Designing a nanobody against a bacterial DUF6916 domain-containing protein

Target, a bacterial DUF6916 domain-containing protein: MTRLPDYKAFKNNLNSTFTVRPDDGKAIDLELIEVKDLRQDTGQEQQPFSLIFMQKNKDVLLPQQMHELKHEKLGAFQILMVPITPEKDSFIYEVIFN

Starting nanobody, with both chains numbered sequentially: QVKLQESGGGLVQPGESLTLSCAVSVRNLIVYVMGWYRQAPGKQREMVASITNLGYTYYLDSVKGRFTVSRDNTKNTVKLQMNSLKPEDTAIYYCNAILQRNGVFEDYWGQGTQVTVSS

Predicted structure:
Amino acid sequence: MTRLPDYKAFKNNLNSTFTVRPDDGKAIDLELIEVKDLRQDTGQEQQPFSLIFMQKNKDVLLPQQMHELKHEKLGAFQILMVPITPEKDSFIYEVIFN
Amino acid sequence: QVKLQESGGGLVQPGESLTLSCAVSVRNLIVYVMGWYRQAPGKQREMVASITNLGYTYYLDSVKGRFTVSRDNTKNTVKLQMNSLKPEDTAIYYCNAILQRNGVFEDYWGQGTQVTVSS
């Protein structure tokens, strides 16, 4: 499946849990804590947006690369996870769509 | 076609500073995650710093507090301020631009600029 969820799909699942499994690691829970609309009035065909994910467990940092995320309602899909400045007790990631 | 051109490298003494700049030939830089990587002889290339389209940053532990990445989306430039340089920072530094579009990952690299910190 190569179809990605759209802005509204993520917005409707704010604060829900996604799961990712690094290549040889245990499943990691990620909470979707922000969905930001990046649309500019430029006549773009697709709506750009960003997501912020929080990982409470700091045992393993997800490297900046494509990861497969799974969600009970949104299914499985691959996206680029970009680690950003961590919080005291959590790792934080941004995902950019178009 | 995305082209990246690094500048600002050179030879410096320990403790000195350098500013690297990356000019990016794109219509709208704001859609890219930008990064700086480095590769020393005989070592694997490593991410030094990244800055997202919203300005969030990430740094390699060994450069935190010494290096600062920034972007100017109006001039399509990305900069790496390198303070308190050490001999172990000697490497070729590469600018990198990443875009996710329609589930496809696009990854672009510059040719690199040499930074040498004398011992």
């Amino acid at each position: 499946m190569t179809r990605l969820p759209d802005y509204k799909a993520f917005k409707n699942n704010l604060n829900s849990t996604f799961t990712v499994r690094p290549d040889d690691g245990k499943a990691i829970d990620l909470e979707l804590i922000e969905v930001k609309d990046l649309r500019q009035d430029t006549g773009q065909e697709q709506q750009p947006f960003s997501l912020i994910f929080m990982q409470k467990n700091k045992d393993v940092l997800l490297p900046q690369q494509m990861h497969e995320l799974k969600h009970e309602k949104l299914g499985a899909f691959q996206i680029l996870m970009v680690p950003i400045t961590p919080e005291k007790d959590s790792f934080i990631y941004e995902v950019i769509f178009n | 076609q995305v082209k990246l051109q690094e500048s600002g490298g050179g030879l410096v003494q320990p403790g000195e500073s350098l500013t690297l700049s990356c000019a990016v030939s794109v219509r709208n830089l704001i859609v890219y995650v930008m990064g700086w990587y480095r590769q020393a002889p005989g070592k694997q290339r490593e991410m030094v710093a990244s800055i997202t389209n919203l300005g969030y940053t990430y740094y390699l532990d060994s450069v935190k507090g010494r290096f600062t990445v920034s972007r100017d989306n109006t001039k399509n430039t990305v900069k790496l301020q390198m303070n308190s340089l050490k001999p172990e920072d000697t490497a070729i530094y590469y600018c990198n631009a990443i875009l996710q579009r329609n589930g496809v990952f696009e990854d672009y690299w510059g040719q690199g600029t040499q930074v040498t910190v004398s011992s």

All structures and binding effects here are computational predictions, and none has been measured.

Trial 1. The edits are T57I/Q100Y. The binder's T57 hydrogen-bonds to target T85, partly backbone to backbone, while its Q100 rests on target I79 and L80 and hydrogen-bonds to the backbones of L80 and N98. Introducing the pair lowers the predicted affinity. No reliable pose emerges. Tyrosine may be a poor substitute for glutamine's slender amide, but the edits cannot be separated here.

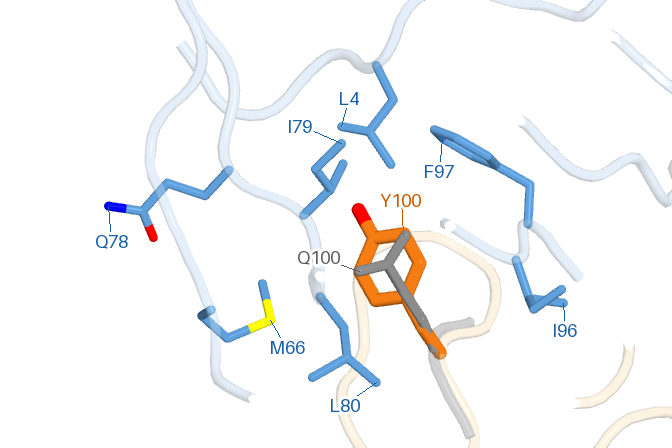
Q100Y laid onto the earlier pose near target I79, L80 and F97, with the old side chain gray, the new one orange and target residues blue. Each close-up shows one of several predicted models, with close polar atoms joined by dashes; only those that persist from model to model count as bonds in the text.

Trial 2. V33Q/N102Y replaces a CDR1 valine that sits against target V82 and a CDR3 asparagine that hydrogen-bonds to target Q46. It leaves the predicted hold looser than in the best design so far, still the starting sequence. The variant's placement is uncertain. Putting an amide against V82 could be costly, as could losing the bond to Q46.

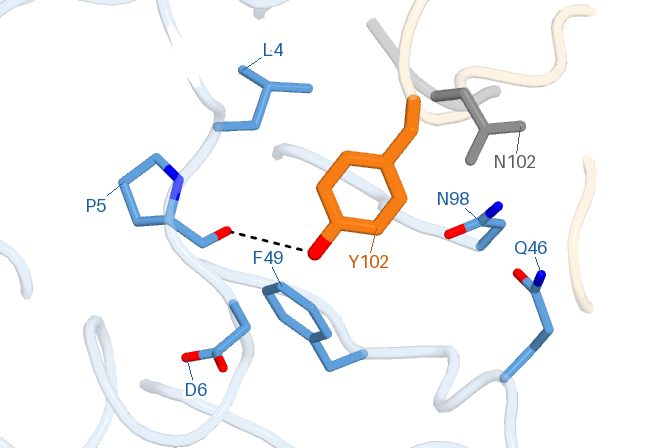
N102Y with target Q46, F49 and N98.

Trial 3. In T52N/R101N, the outgoing CDR2 threonine packs against and hydrogen-bonds to target E94, and the outgoing CDR3 arginine only grazes target N98. Grafting these edits onto the best design so far loosens its modeled grip. There is no dependable pose to inspect. Asparagine can still donate a hydrogen bond, so threonine's branched shape may matter, though R101N could also be responsible.

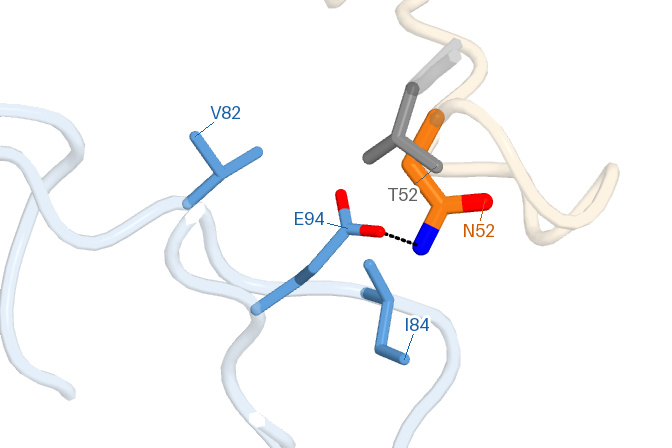
T52N with target V82, I84 and E94.

Trial 4. Next is V33E/Y58L. The binder's V33 touches target V82, and its Y58 lies on target P83 and I84. Modeled together, the edits appear to impair binding. The binder finds no convincing position. A carboxylate beside V82 would probably be hard to bury, and leucine lacks the flat ring that stacks well on proline.

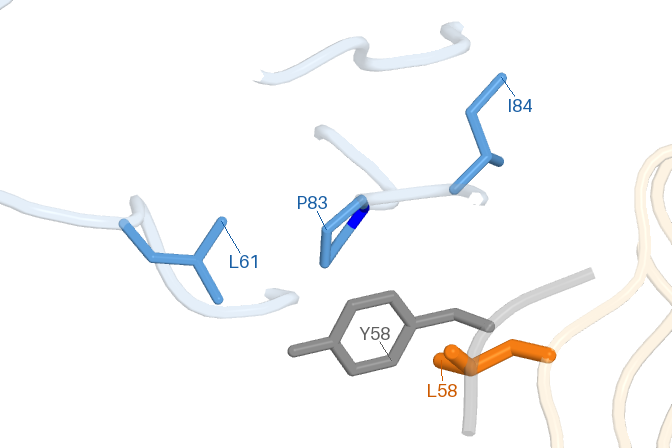
Y58L with target L61, P83 and I84.

Trial 5. S50I/T52L/N53D changes a stretch of CDR2 where S50 brushes target Q64 and P83, T52 hydrogen-bonds to E94, and N53 rests on I96. With these edits in place, the target is predicted to be engaged worse than by the best design so far. The pose is unresolved. Plausibly, target E94 suffers from losing a hydrogen-bond donor while an acidic neighbor arrives.

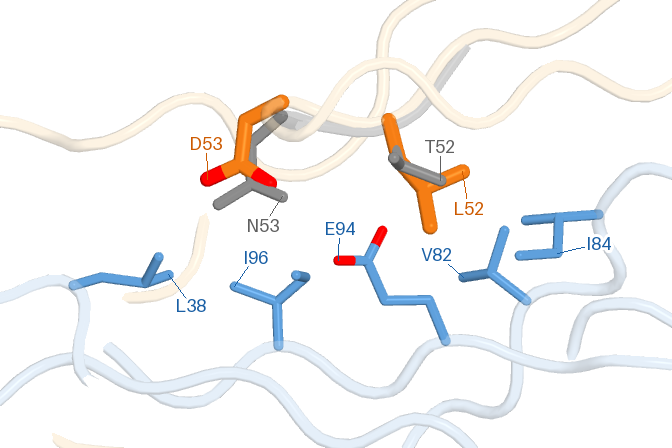
T52L and N53D laid onto the earlier pose near target V82, E94 and I96.

Trial 6. N53L/F105I alters the CDR2 residue lying on target I96 and the CDR3 residue lying on target M66 and L80. The model says this greatly strengthens the interface, so both edits are carried forward. Each new side chain keeps its predecessor's partners. The binder's framework M47 gains contact with target Q64, while its L54 loses contact with E94. Leucine likely suits nonpolar I96 better than an amide does, but the contacts hardly explain so large a gain.

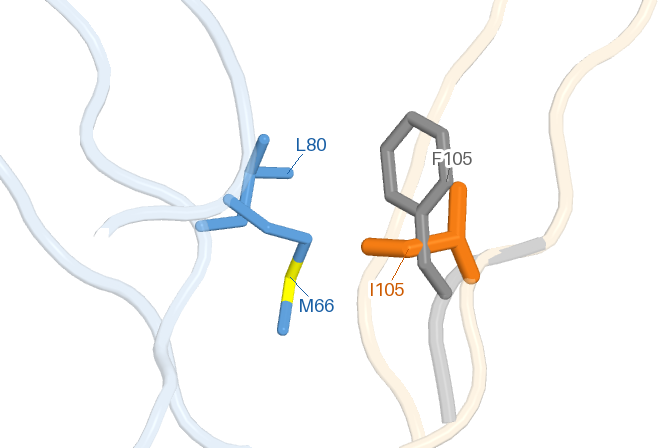
F105I with target M66 and L80.

Trial 7. The edits are Y32L/Y56R. The binder's Y32 has no steady partner, and its Y56 packs against target I52, I84 and E94. Introducing them sharply raises the predicted affinity, and both are kept. R56 still lies along I84 and E94 but adds a salt bridge to E94, while L32 skims target L80 and I96. The pose shifts, bringing binder V33 onto Q64, T52 onto V82 and L54 onto I96, and taking Q100 off I79, among other changes. Arginine seems well matched here, with a hydrocarbon stem for I84 and a positive tip for E94, though L32 may share the credit.

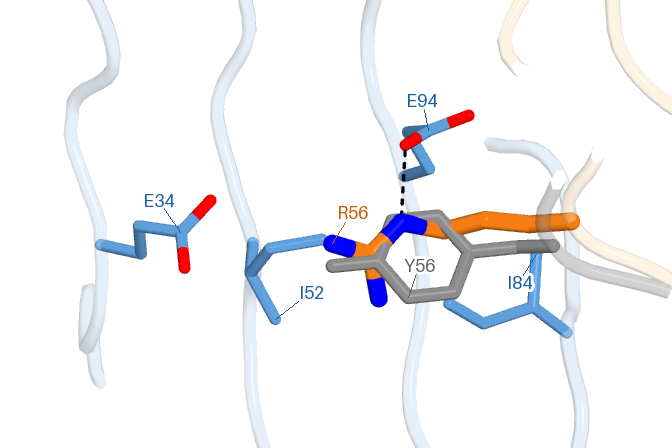
Y56R with target E34, I52, I84 and E94.

Trial 8. Y58F/I98K changes the binder tyrosine covering target L61, P83 and I84 and the CDR3 isoleucine touching target Q64 and L80. It leaves the predicted hold much looser than in the best design so far. No trustworthy pose results. Phenylalanine removes only a hydroxyl, so the charge placed beside L80 is the likelier, though unproven, cause.

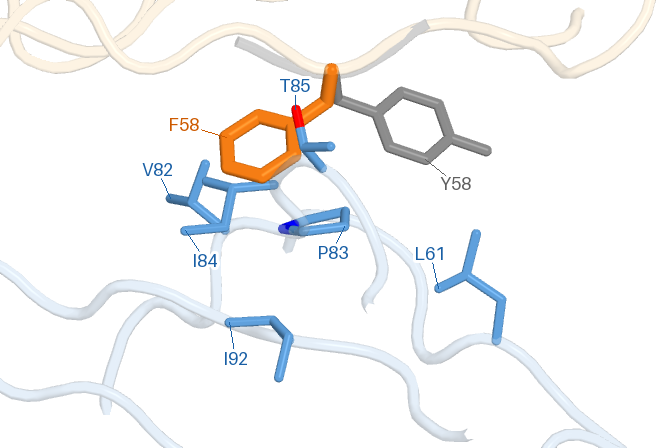
Y58F laid onto the earlier pose near target L61, P83 and I84.

Trial 9. L32F/R56W replaces the binder's L32, in light contact with target L80 and I96, and R56, which packs on I84 and pairs with E94. Grafting both onto the best design so far greatly loosens its computed grip. The binding arrangement becomes uncertain. Tryptophan cannot form the salt bridge, and the added bulk at either site may hinder the fit.

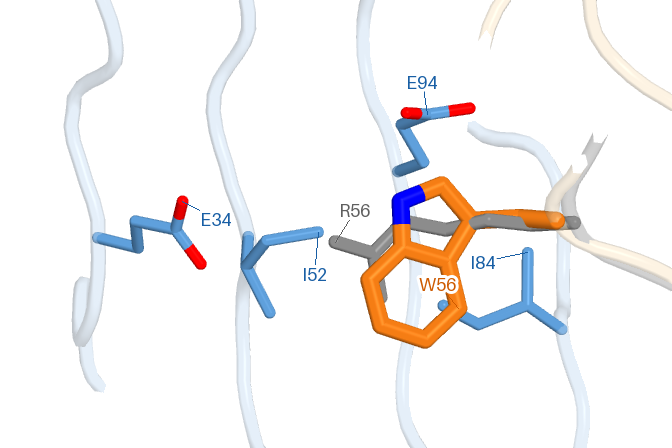
R56W with target E34, I52, I84 and E94.

Trial 10. In V33L/R56N, the binder's original valine touches target Q64 and V82, and its arginine contacts I84 and E94. This modeled pair appears to impair binding severely. L33 keeps the same partners, and N56 still touches I84 but offers E94 only a neutral hydrogen bond. Binder T52 slips off V82, Y58 trades L61 for P86, and I98 leaves L80. The lost charge pairing probably hurts, although the larger L33 could also displace its neighbors.

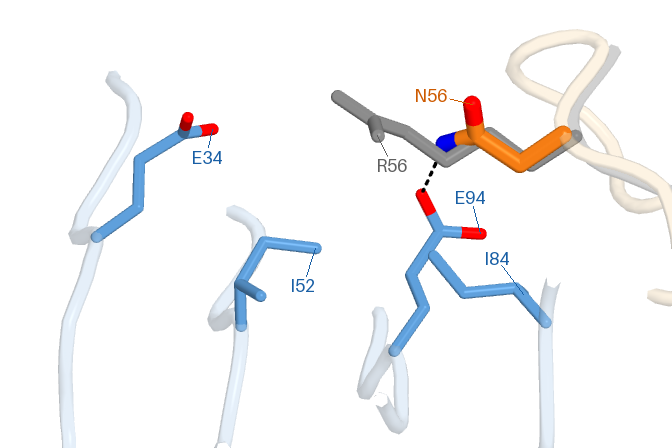
R56N with target E34, I52, I84 and E94.

Trial 11. L32Y/T52S/R56Y replaces binder residues that respectively skim target L80 and I96, pack on V82 while hydrogen-bonding to E94, and lie on I84 while salt-bridging E94. With these edits in place, predicted engagement is far worse than for the best design so far. No pose is credible, and tyrosine cannot supply the salt bridge. The sequence is also just the trial 6 design plus T52S. Since that design has a defined pose, threonine's methyl group seems to matter alongside its hydroxyl.

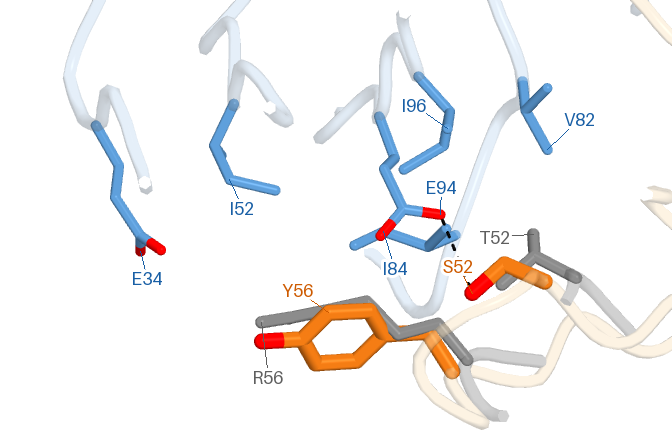
R56Y and T52S with target V82, I84, E94 and I96.

Trial 12. The edits are L53W/R56K. The binder's L53 now only brushes target I96, while its R56 contacts I84 and pairs with E94. The model says they weaken the interface greatly. It cannot place this variant reliably, even though lysine preserves the charge. Arginine's broader, longer tip may be needed, or tryptophan may be too large beside I96.

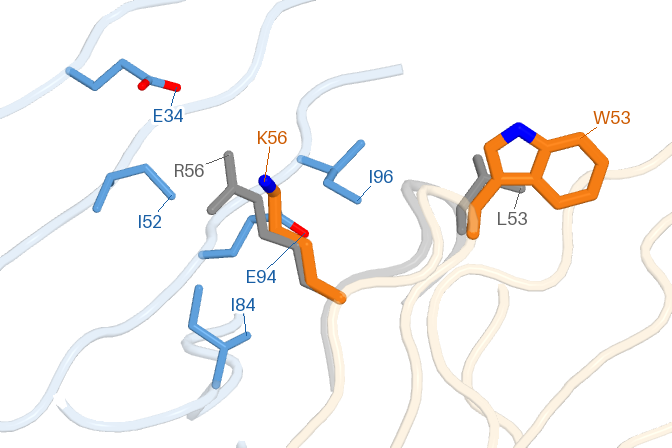
R56K and L53W laid onto the earlier pose near target E34, I84, E94 and I96.

Trial 13. S50Y/T52V/Y58M returns to CDR2, where S50 grazes target Q64 and P83, T52 contacts V82 and hydrogen-bonds to E94, and Y58 covers L61, P83 and I84. Introducing these edits lowers the predicted affinity by a wide margin. Y50 packs on V82 and P83 and hydrogen-bonds to the P83 backbone. However, V52 touches V82 and E94 without a hydrogen bond, M58 retains only I84, and binder I98 loses Q64 and L80. The new tyrosine's contacts apparently cannot make up for these losses.

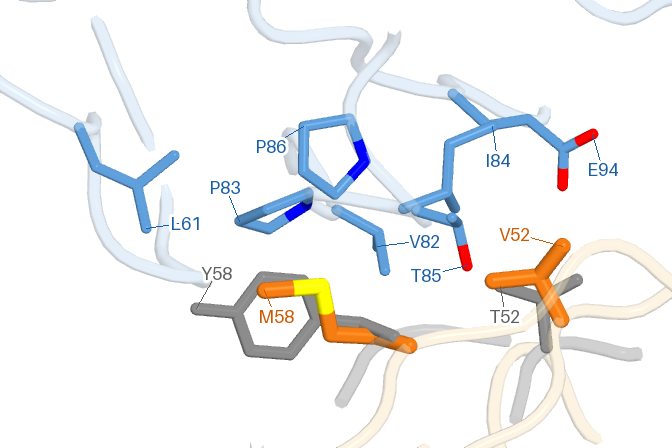
Y58M and T52V with target L61, V82, P83, I84 and E94.

Trial 14. T52H/I98L alters the binder threonine contacting target V82 and E94 and the isoleucine contacting target Q64 and L80. It leaves the modeled hold far looser than in the best design so far. The pose is too uncertain to interpret. Leucine is the milder change, so the histidine ring may fit poorly in threonine's place.

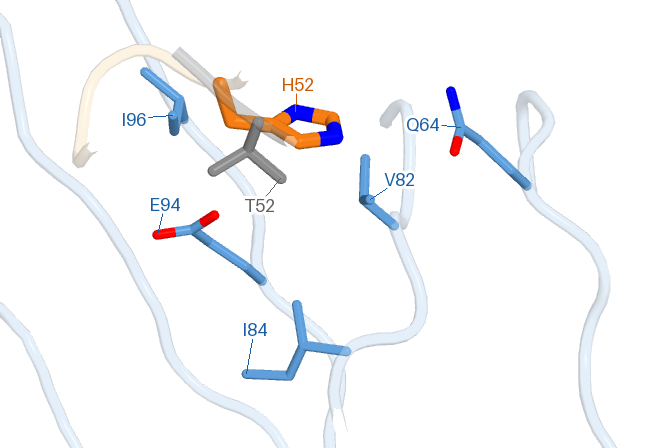
T52H with target V82, I84, E94 and I96.

Trial 15. L53M/L54V changes adjacent CDR2 leucines, the first barely reaching target I96 and the second spanning L38, E94 and I96. Grafting them onto the best design so far loosens its predicted grip. M53 packs against I96, but the shorter V54 keeps only L38 and I96, and binder R56 ends up near the like-charged target K36. Lost reach and charge repulsion could both contribute.

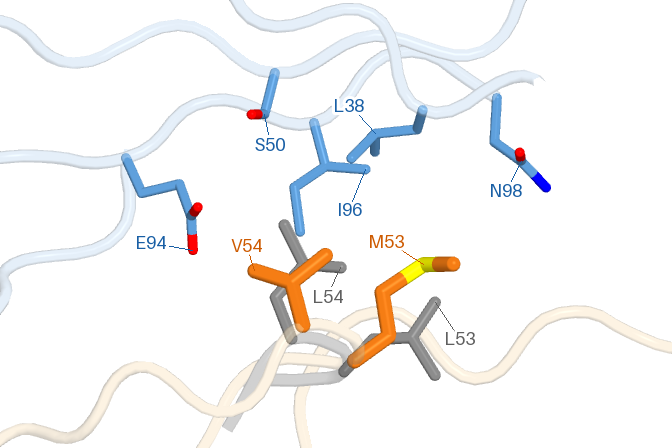
L54V and L53M with target L38, E94 and I96.

Trial 16. The edits are T57I/I98F/G103A. The binder's T57 hydrogen-bonds to target T85, I98 touches Q64 and L80, and G103 has no steady partner. Modeled together, they appear to enhance binding, and all are carried forward. I57 preserves the T85 bonds, which rely on backbone atoms. F98 keeps Q64 and L80 and adds Q65, while A103 grazes target F97. Binder L32 also settles onto I96, S50 hydrogen-bonds to Q64, and Q100 packs on F97. The wider ring at 98 plausibly fills its site better, though no edit is isolated. Isoleucine's tolerance at 57 also points toward Q100Y as the problem in trial 1.

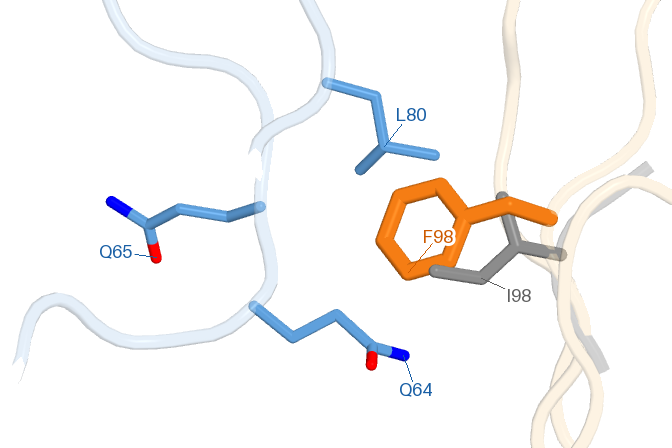
I98F with target Q64, Q65 and L80.

Trial 17. In T52N/L53G, the binder's threonine packs on target V82 and hydrogen-bonds to E94, and its leucine lightly touches I96. With both edits in place, the target is predicted to be engaged far worse than by the best design so far. N52 keeps the hydrogen bond but loses V82, and G53 has no steady contact. Binder L32 also leaves I96, L54 leaves E94, and R56 leaves target I52. The hydrogen bond alone seems insufficient, and glycine may make the loop too flexible.

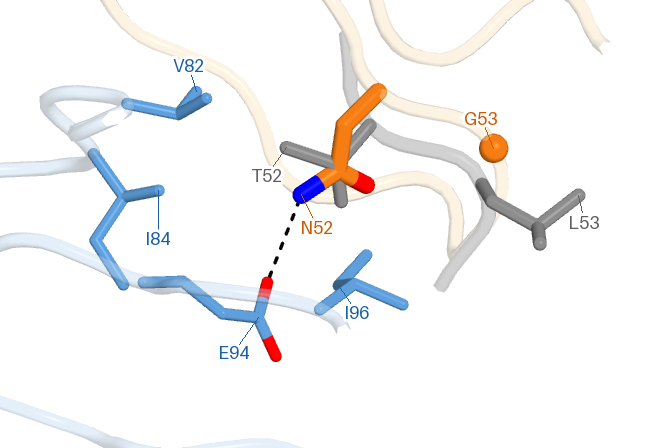
T52N and L53G with target V82, I84, E94 and I96.

The best design overall comes from trial 16 and carries Y32L/N53L/Y56R/T57I/I98F/G103A/F105I. It has a confidently modeled interface and is predicted to bind far better than the start.

Its sequence: QVKLQESGGGLVQPGESLTLSCAVSVRNLIVLVMGWYRQAPGKQREMVASITLLGRIYYLDSVKGRFTVSRDNTKNTVKLQMNSLKPEDTAIYYCNAFLQRNAVIEDYWGQGTQVTVSS

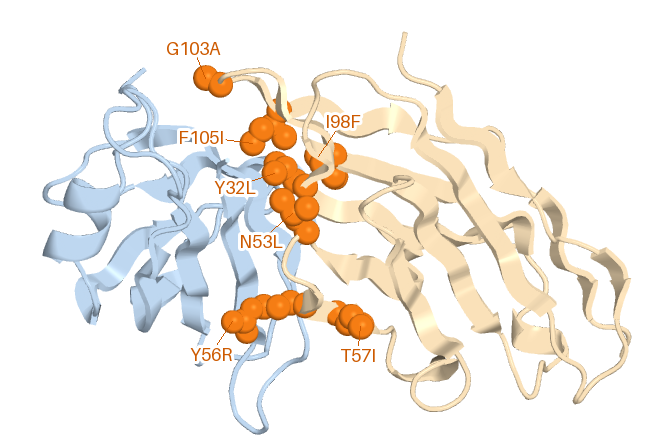
The whole final complex, with the target pale blue, the binder pale orange and side chains that differ from the start as orange spheres.

For this target, the predictions favor nonpolar packing across its strands, supported by specific polar contacts. In CDR2, they favor arginine at binder 56, which in the final model lies on target I52 and I84 and salt-bridges both E34 and E94. Threonine at 52 serves V82 and E94 at once, leucine at 54 spans L38, E94 and I96, and tyrosine at 58 covers L61, P83 and I84. Position 57 contributes through backbone bonds to T85, and leucine is preferred at 53 despite its light contact.

Elsewhere, the favored binder has L32 on target I96, a compact V33 on Q64 and V82, and M47 and S50 meeting Q64. Its CDR3 places an aromatic F98 on Q64, Q65 and L80, Q100 against F97 and N98, and an aliphatic I105 on M66 and L80.

The predictions discourage replacing binder T52 or R56, putting polar or charged groups at 33, charge at 98 or very bulky residues at 53, shortening 54, and removing the ring at 58. Because every trial combines edits, these preferences remain inferences about the individual positions.